# Side-chain substitutions in a minibinder against a Lactobacillus HAD hydrolase

The target was a HAD hydrolase of the TIGR02254 family from Lactobacillus.

Target sequence: MIYKQIIFDIDDTIIDFANTEYVALNSLFKFHGWNITPEIRKNYHAYNQGLWRLHEQGKLTYEELSEICFRDFIKREYDIDVNGKQIMAEYRHYFGNTHKLIPGAKEALQYFKNQGYYLAALSNGETFMQKKRLKLANVAQYFDLIITSQEAQASKPNPAIFDYFLVAVK

Starting binder sequence: EDAIVIQNSSKLLEALIGAEIKEISSEDEKVMSNGNILITRKVEFTTPSGRKITHPKLSRRKR

Structure prediction before any mutation:
Amino acid sequence: MIYKQIIFDIDDTIIDFANTEYVALNSLFKFHGWNITPEIRKNYHAYNQGLWRLHEQGKLTYEELSEICFRDFIKREYDIDVNGKQIMAEYRHYFGNTHKLIPGAKEALQYFKNQGYYLAALSNGETFMQKKRLKLANVAQYFDLIITSQEAQASKPNPAIFDYFLVAVK
Amino acid sequence: EDAIVIQNSSKLLEALIGAEIKEISSEDEKVMSNGNILITRKVEFTTPSGRKITHPKLSRRKR
Repeated sequence: MIYKQIIFDIDDTIIDFANTEYVALNSLFKFHGWNITPEIRKNYHAYNQGLWRLHEQGKLTYEELSEICFRDFIKREYDIDVNGKQIMAEYRHYFGNTHKLIPGAKEALQYFKNQGYYLAALSNGETFMQKKRLKLANVAQYFDLIITSQEAQASKPNPAIFDYFLVAVK
Repeated sequence: EDAIVIQNSSKLLEALIGAEIKEISSEDEKVMSNGNILITRKVEFTTPSGRKITHPKLSRRKR
């Protein structure tokens, strides 16, 4: 074996993020009676990606992002005042319960595991959520280690998260 | 000590099954705030169909 360890991102590497976001938004908006359209989904995606870029730059904490994301988005699109943390918690419930794998992801994980690789998942986000998503997608068993930006106190692409992983492997 | 990182959503994992893996001669270093050095090299996967896909390989060096 030339290489011992493989680190996988979760979103759009193992799990289809676009599908996850689509299903979670539809479920959330249906629960609240908010009319959702393709344009609103496009707007949400761009807005949310912008918030995560600020987080990666250290300009926004995870806690702040969790509060402002839906608070400001729903106010902007519907002129409705909502409790942002409550709406985010509801969204995360749907997000964490819907998992479509990237085609061939499970087969590839099984292949590399059978080849003797140590497999890790590494993701920006919350440890509980990422472990739940992998478990419900029936692929958690392939991973010897799951590391998140919450545990590392550093987010991709900051090299510190990778340094944290390389220490933790042993 | 070395870890291959797979995180490009434009490439399907299935294509890597059975691929040959070859390290490409390249190296990048980043000095972290704790003084440790993160070394990035590249590995090339040649898929059974002949496609070439490049992923980073990371290692660390203590200061």

Every structure and effect described here was computed, with nothing measured in the laboratory.

## 1. Positions 3, 6, 9 and 57

The binder mutant p.Ala3Leu, p.Ile6Phe, p.Ser9Asn and p.Lys57Ala ranked level with the starting design, which remained the parent sequence. Originally, the binder's first strand paired with a target strand through backbone hydrogen bonds, Ile4 to target Gln5 and Ile7, and Ile6 to target Ile7 and Asp9. In the mutant the pose shifted: Leu3 paired with target Tyr3 and Gln5, Phe6 lay against target Phe162 and Phe165, and position 57 lost target Tyr3. The new contacts may have offset the loss of the original pairing.

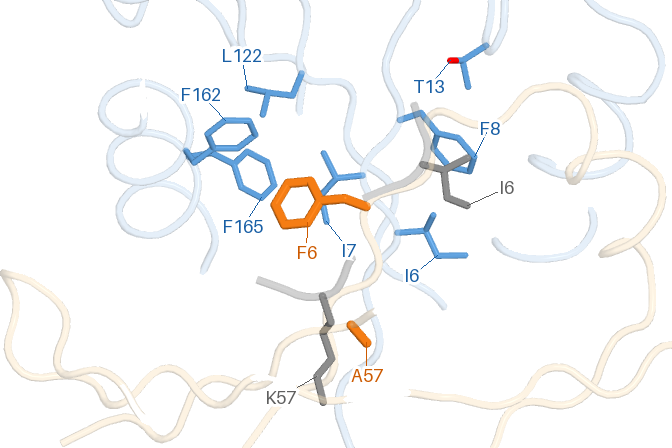
Substitutions p.Ile6Phe and p.Lys57Ala, with old side chains gray, new ones orange and target residues, including Ile7, Phe162 and Phe165, blue. These views use one predicted model apiece and draw its polar contacts as dashes; the description keeps to bonds found in a majority of the models.

## 2. Positions 7, 22 and 34

Combining p.Gln7Leu, p.Lys22Val and p.Asn34His was strongly disfavored by the calculation. No reliable complex was predicted. In the parent sequence, loop residue Gln7 rested on target Asp9 and Asn34 hydrogen-bonded to target Asp163, so leucine or histidine may have suited these acidic sites poorly.

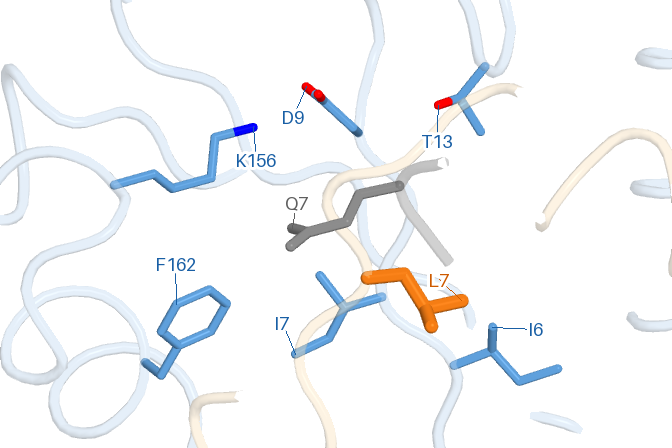
Substitution p.Gln7Leu, overlaid on the parent pose, with target Asp9, Thr13 and Lys156.

## 3. Positions 1, 4, 5 and 13

With p.Glu1Ile, p.Ile4His, p.Val5Phe and p.Leu13Met, the mutant ranked far lower. Its placement was uncertain. Val5 had fitted against target Ile7 and Phe162, and Leu13 against target Phe8, Thr13, Ala105 and Ala108. Crowding along the paired strand was plausible, but no substitution could be singled out.

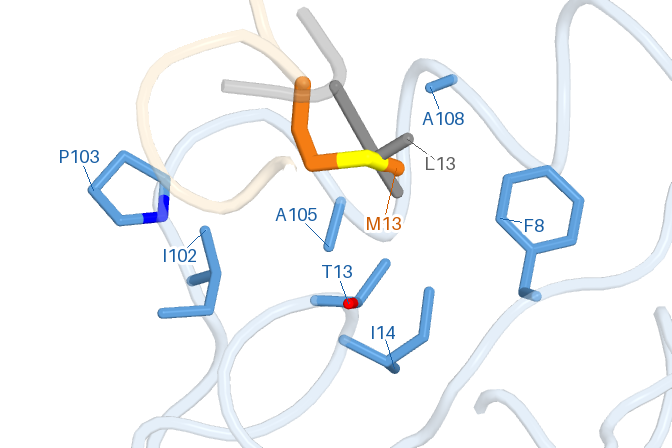
Substitution p.Leu13Met with target Phe8, Thr13, Ala105 and Ala108.

## 4. Positions 14 and 23

The modelled interaction became weaker with p.Glu14Asp and p.Glu23Arg. Asp14 still touched target Gly104, whereas position 23, in the second strand, lost its backbone hydrogen bond to target Tyr3, a possible source of the decline.

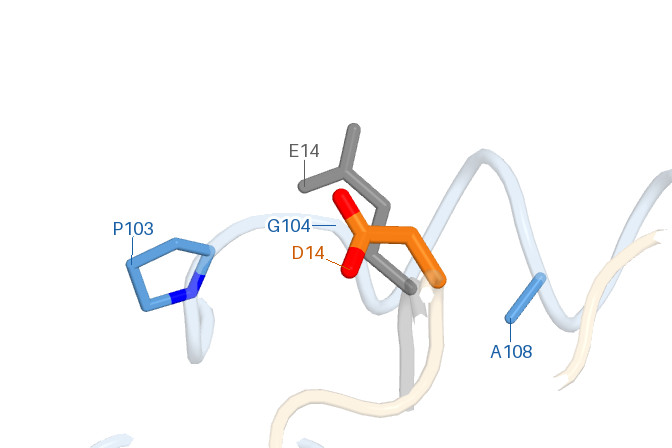
Substitution p.Glu14Asp with target Pro103, Gly104 and Ala108.

## 5. Positions 8, 14, 16 and 45

The set p.Asn8Tyr, p.Glu14Arg, p.Leu16Ala and p.Phe45Tyr ranked far below the parent sequence. It yielded no dependable pose. Binder Leu16 and Phe45 had both contacted target Phe112, and shortening one while adding a hydroxyl to the other may have disrupted this hydrophobic cluster.

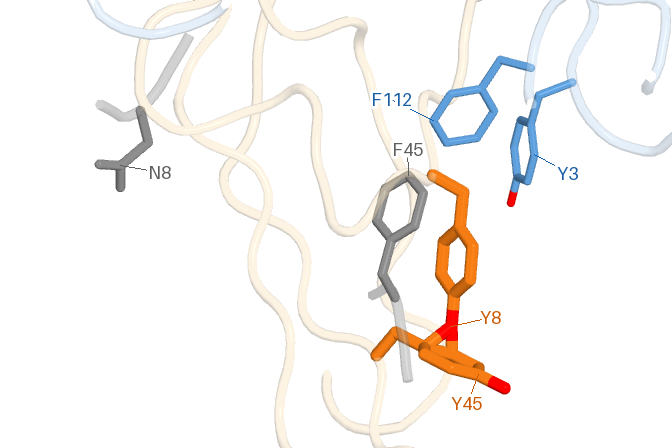
Substitutions p.Asn8Tyr and p.Phe45Tyr, overlaid on the parent pose, with target Tyr3 and Phe112.

## 6. Positions 1 and 14

The pair p.Glu1Gln and p.Glu14Lys was favored by the calculation and entered the parent sequence. Glu1 had only grazed the target, whereas Gln1 lay against target Lys170. Lys14 kept the contact with target Gly104. Removing negative charge may have helped near an acidic surface, although no new salt bridge appeared and neither substitution was tested alone.

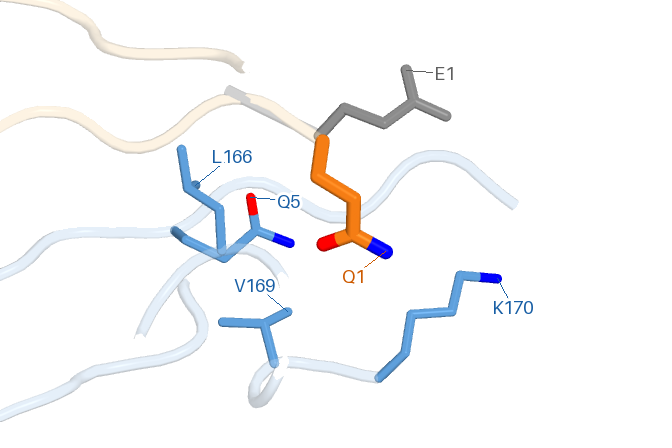
Substitution p.Glu1Gln with target Gln5, Leu166, Val169 and Lys170.

## 7. Positions 13, 17 and 60

Introducing p.Leu13Tyr, p.Ile17Val and p.Arg60Asn weakened the modelled interaction. Tyr13 gained a hydrogen bond to the backbone of target Thr13, but binder Ser10 lost its pairing with target Asp12. The smaller Val17 kept target Tyr111 while losing target Glu107 and Ala108. Asn60 replaced a salt bridge to target Asp163 with a neutral hydrogen bond and no longer reached target Val167. The losses apparently outweighed the gains.

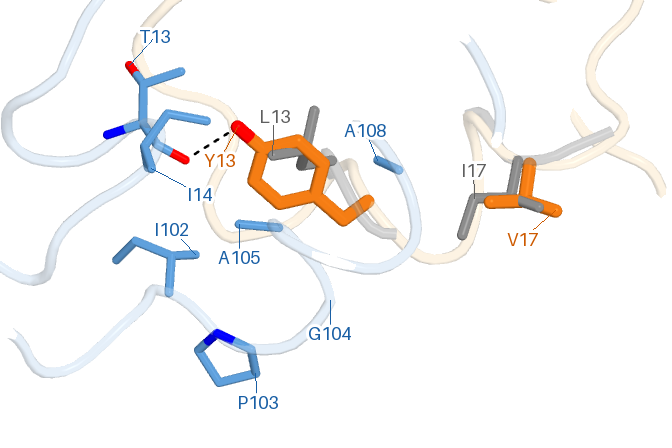
Substitutions p.Leu13Tyr and p.Ile17Val with target Thr13, Ile102, Ala105 and Ala108.

## 8. Positions 3, 4, 32 and 36

The mutant carrying p.Ala3Ser, p.Ile4Lys, p.Met32Phe and p.Asn36Asp ranked much lower. It could not be placed with confidence. The pairing strand had become more polar, a rigid ring had replaced the methionine on target Pro159, and an acid had been introduced near target Asp163. Any of these could have contributed.

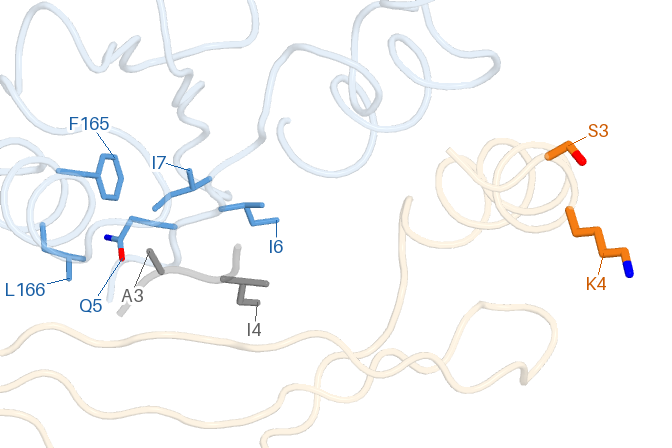
Substitutions p.Ile4Lys and p.Ala3Ser, overlaid on the parent pose, with target Gln5, Ile6 and Ile7.

## 9. Positions 4, 13 and 18

Together, p.Ile4Leu, p.Leu13Gln and p.Gly18Asp were heavily disfavored. No trustworthy pose emerged, so explanations rested on the parent structure. Leucine lacked the β-branching that suits a strand, and glutamine brought polarity to the patch formed by target Phe8, Ala105 and Ala108. Replacing Gly18 may also have strained the loop whose backbone bonded to target Tyr111.

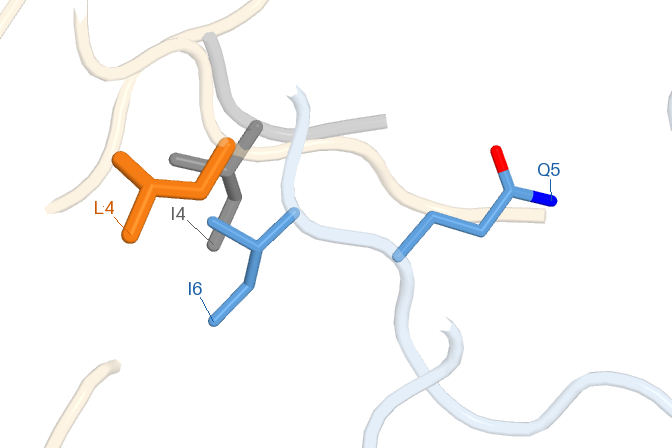
Substitution p.Ile4Leu with target Gln5 and Ile6.

## 10. Positions 2, 7, 32 and 58

With p.Asp2Glu, p.Gln7Glu, p.Met32Leu and p.Leu58Ile, the modelled interaction grew stronger, and all were carried forward. Glu7 formed a salt bridge with target Lys156 despite lying against target Asp9. Ile58, in the fifth strand, kept target Phe162 and added target Leu166. Leu32 preserved the contacts with target Pro159 and Asp163, while Glu2 stayed peripheral. The charge pair and wider packing were plausible contributors, though neither was isolated.

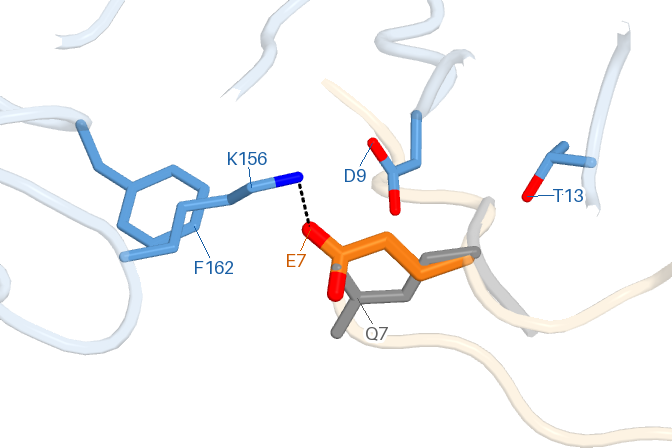
Substitution p.Gln7Glu with target Asp9, Thr13, Lys156 and Phe162.

## 11. Positions 7, 17 and 34

The combination p.Glu7Asn, p.Ile17Leu and p.Asn34Asp ranked lower than the new parent sequence. Asn7 lost the salt bridge to target Lys156, and Leu17 lost target Glu107. Where an amide had hydrogen-bonded to target Asp163, Asp34 now presented a like charge, which was probably repulsive.

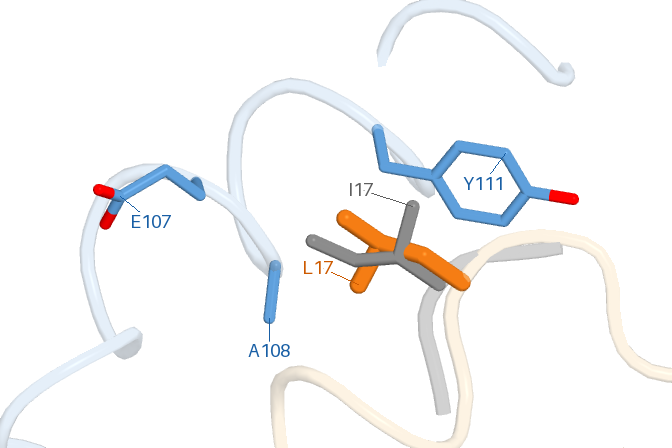
Substitution p.Ile17Leu with target Glu107, Ala108 and Tyr111.

## 12. Positions 2, 30, 36 and 45

Substituting p.Glu2Tyr, p.Lys30Leu, p.Asn36Ser and p.Phe45Arg lowered the ranking sharply. The binder's position was left unresolved. In the fourth strand, Asn36 had hydrogen-bonded to target Asp163 and Phe45 had met target Phe112. Exchanging that aromatic partner for a charged one seemed costly, but remained only one possible cause.

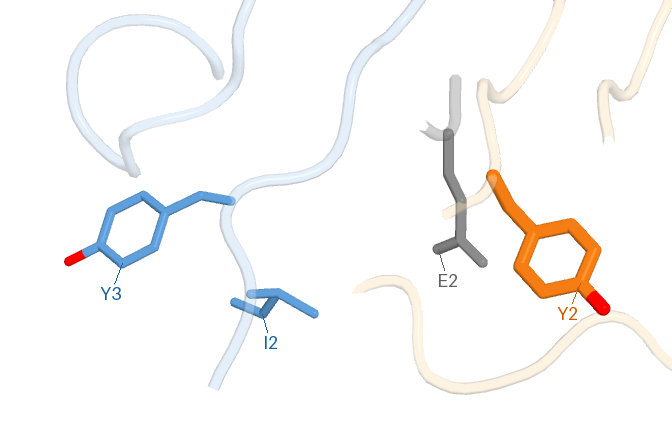
Substitution p.Glu2Tyr with target Ile2 and Tyr3.

## 13. Positions 47, 55 and 58

The substitutions p.Thr47Ser, p.His55Phe and p.Ile58Leu left the ranking essentially unchanged and were not retained. Positions 47 and 55 made no consistent target contact before or after. Leu58 kept target Phe162 but lost target Leu166, suggesting that the latter contact had mattered little in mutant 10.

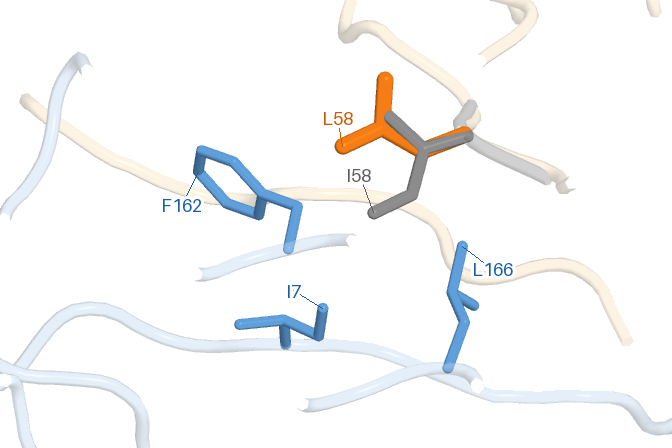
Substitution p.Ile58Leu with target Ile7, Phe162 and Leu166.

## 14. Positions 1 and 4

With p.Gln1Trp and p.Ile4His, the modelled interaction became far weaker. Trp1 spread over target Tyr3, Gln5, Val169 and Lys170 but gave up glutamine's hydrogen bonds to target Gln5 and Lys170. His4 maintained the strand pairing. Elsewhere, binder Phe45 lost target Phe112 and Arg60 lost its salt bridge to target Asp163. The local contacts alone did not readily explain so large a fall.

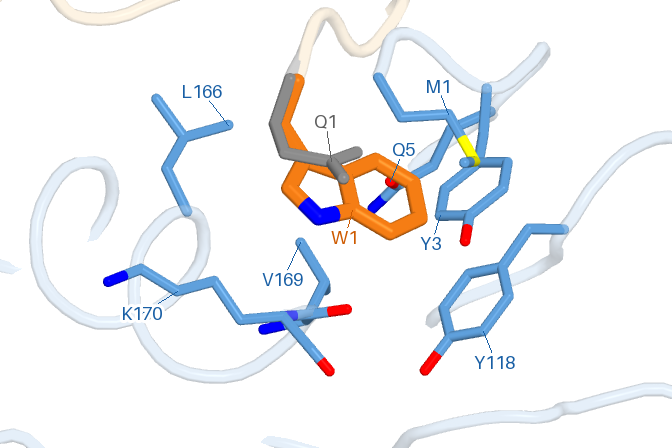
Substitution p.Gln1Trp with target Tyr3, Gln5, Val169 and Lys170.

## 15. Positions 2, 7, 9 and 58

The mutant p.Glu2Asn, p.Glu7Gly, p.Ser9Leu and p.Ile58Trp was disfavored by the calculation. Although Asn2 gained a backbone hydrogen bond to target Gln5, the salt bridge to target Lys156 vanished, as in mutant 11. Trp58 reached target Pro159 instead of Leu166, and its bulk may explain why binder Leu38 lost target Phe162.

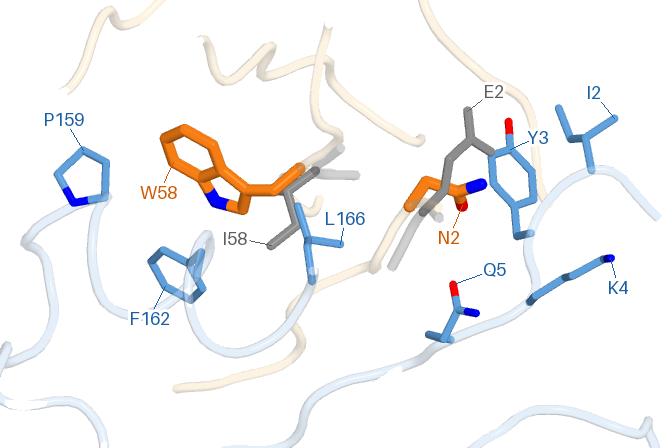
Substitutions p.Ile58Trp and p.Glu2Asn with target Gln5, Pro159, Phe162 and Leu166.

## 16. Positions 1 and 3

Pairing p.Gln1Ile with p.Ala3Ser gave a lower rank. Ile1 touched target Val169 and Lys170 but had no side-chain group for hydrogen bonding. Ser3 bonded to target Gln5 instead, apparently without compensating, perhaps because its hydroxyl also lay near the nonpolar target Ile7.

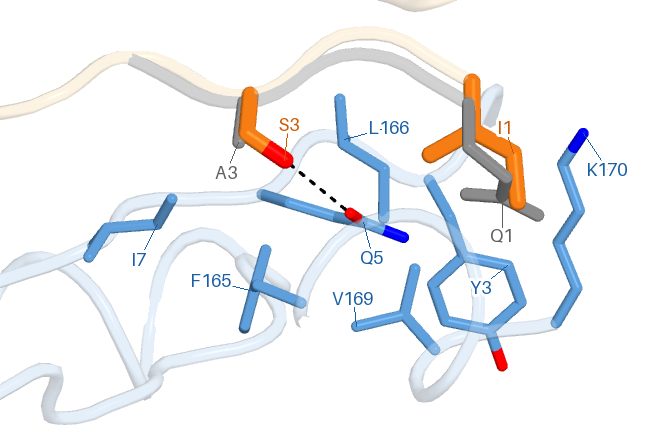
Substitutions p.Ala3Ser and p.Gln1Ile with target Gln5, Ile7, Val169 and Lys170.

## 17. Positions 9, 12 and 30

The mutant p.Ser9Ala, p.Leu12Glu and p.Lys30Gln ranked higher and became the parent sequence. Ala9 formed a backbone hydrogen bond with target Asp12, extending the pairing into the binder's loop. Gln30 stayed on target Pro159, and position 12 remained without a stable target contact. The new bond may have helped, as may a polar residue at an apparently exposed site, but their effects were not separated.

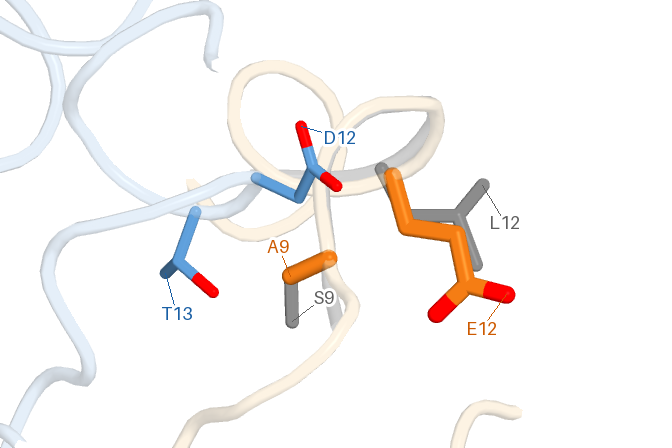
Substitutions p.Ser9Ala and p.Leu12Glu with target Asp12 and Thr13.

## 18. Positions 1 and 18

The substitutions p.Gln1Met and p.Gly18Asp were strongly disfavored. No credible pose was obtained. Methionine could not reproduce glutamine's hydrogen bond to target Gln5, and Asp18 again accompanied a steep fall, as in mutant 9. This suggested a preference for glycine in that loop without proving it.

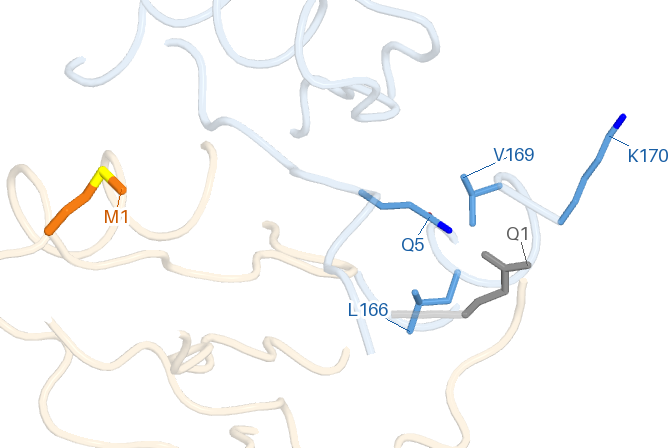
Substitution p.Gln1Met, overlaid on the parent pose, with target Gln5, Val169 and Lys170.

## The resulting design and the target's preferences

Mutant 17, which also carried the substitutions of mutants 6 and 10, was the best design. It ranked far above the start, with a confidently predicted interface.

Final binder sequence: QEAIVIENASKELKALIGAEIKEISSEDEQVLSNGNILITRKVEFTTPSGRKITHPKISRRKR

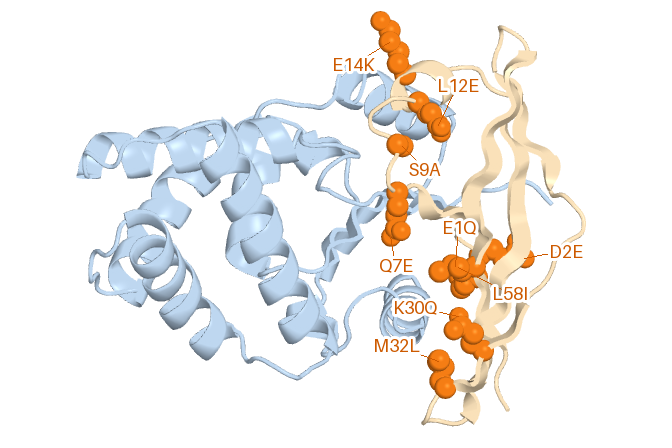
The final complex, with the target pale blue, the binder pale orange and side chains differing from the start as orange spheres.

The predictions favored a binder that paired with the target's strand from Gln5 to Asp9, using a small Ala3 followed by β-branched Ile4, Val5 and Ile6. Backbone bonds continued from binder positions 8 to 10 onto target Asp12 and Thr13.

Hydrophobic side chains were favored on two target helices. Binder Leu13, Leu16, Ile17 and Phe45 covered target Ala105, Ala108, Tyr111 and Phe112, while binder Leu32, Leu38 and Ile58 covered target Pro159, Phe162 and Leu166. Leucine appeared to serve about as well at position 58. The preferred polar partners were Gln1 for target Gln5, Glu7 for target Lys156, and Asn34 and Arg60 for target Asp163.

The calculation disfavored mutants with hydrophobic residues at binder position 1, replacements of Ile4 or Gly18, acids near target Asp163, loss of either salt bridge, or smaller or more polar residues in the cluster at binder positions 13, 16, 17 and 45. Because every mutant combined substitutions, these preferences remained inferences about individual positions.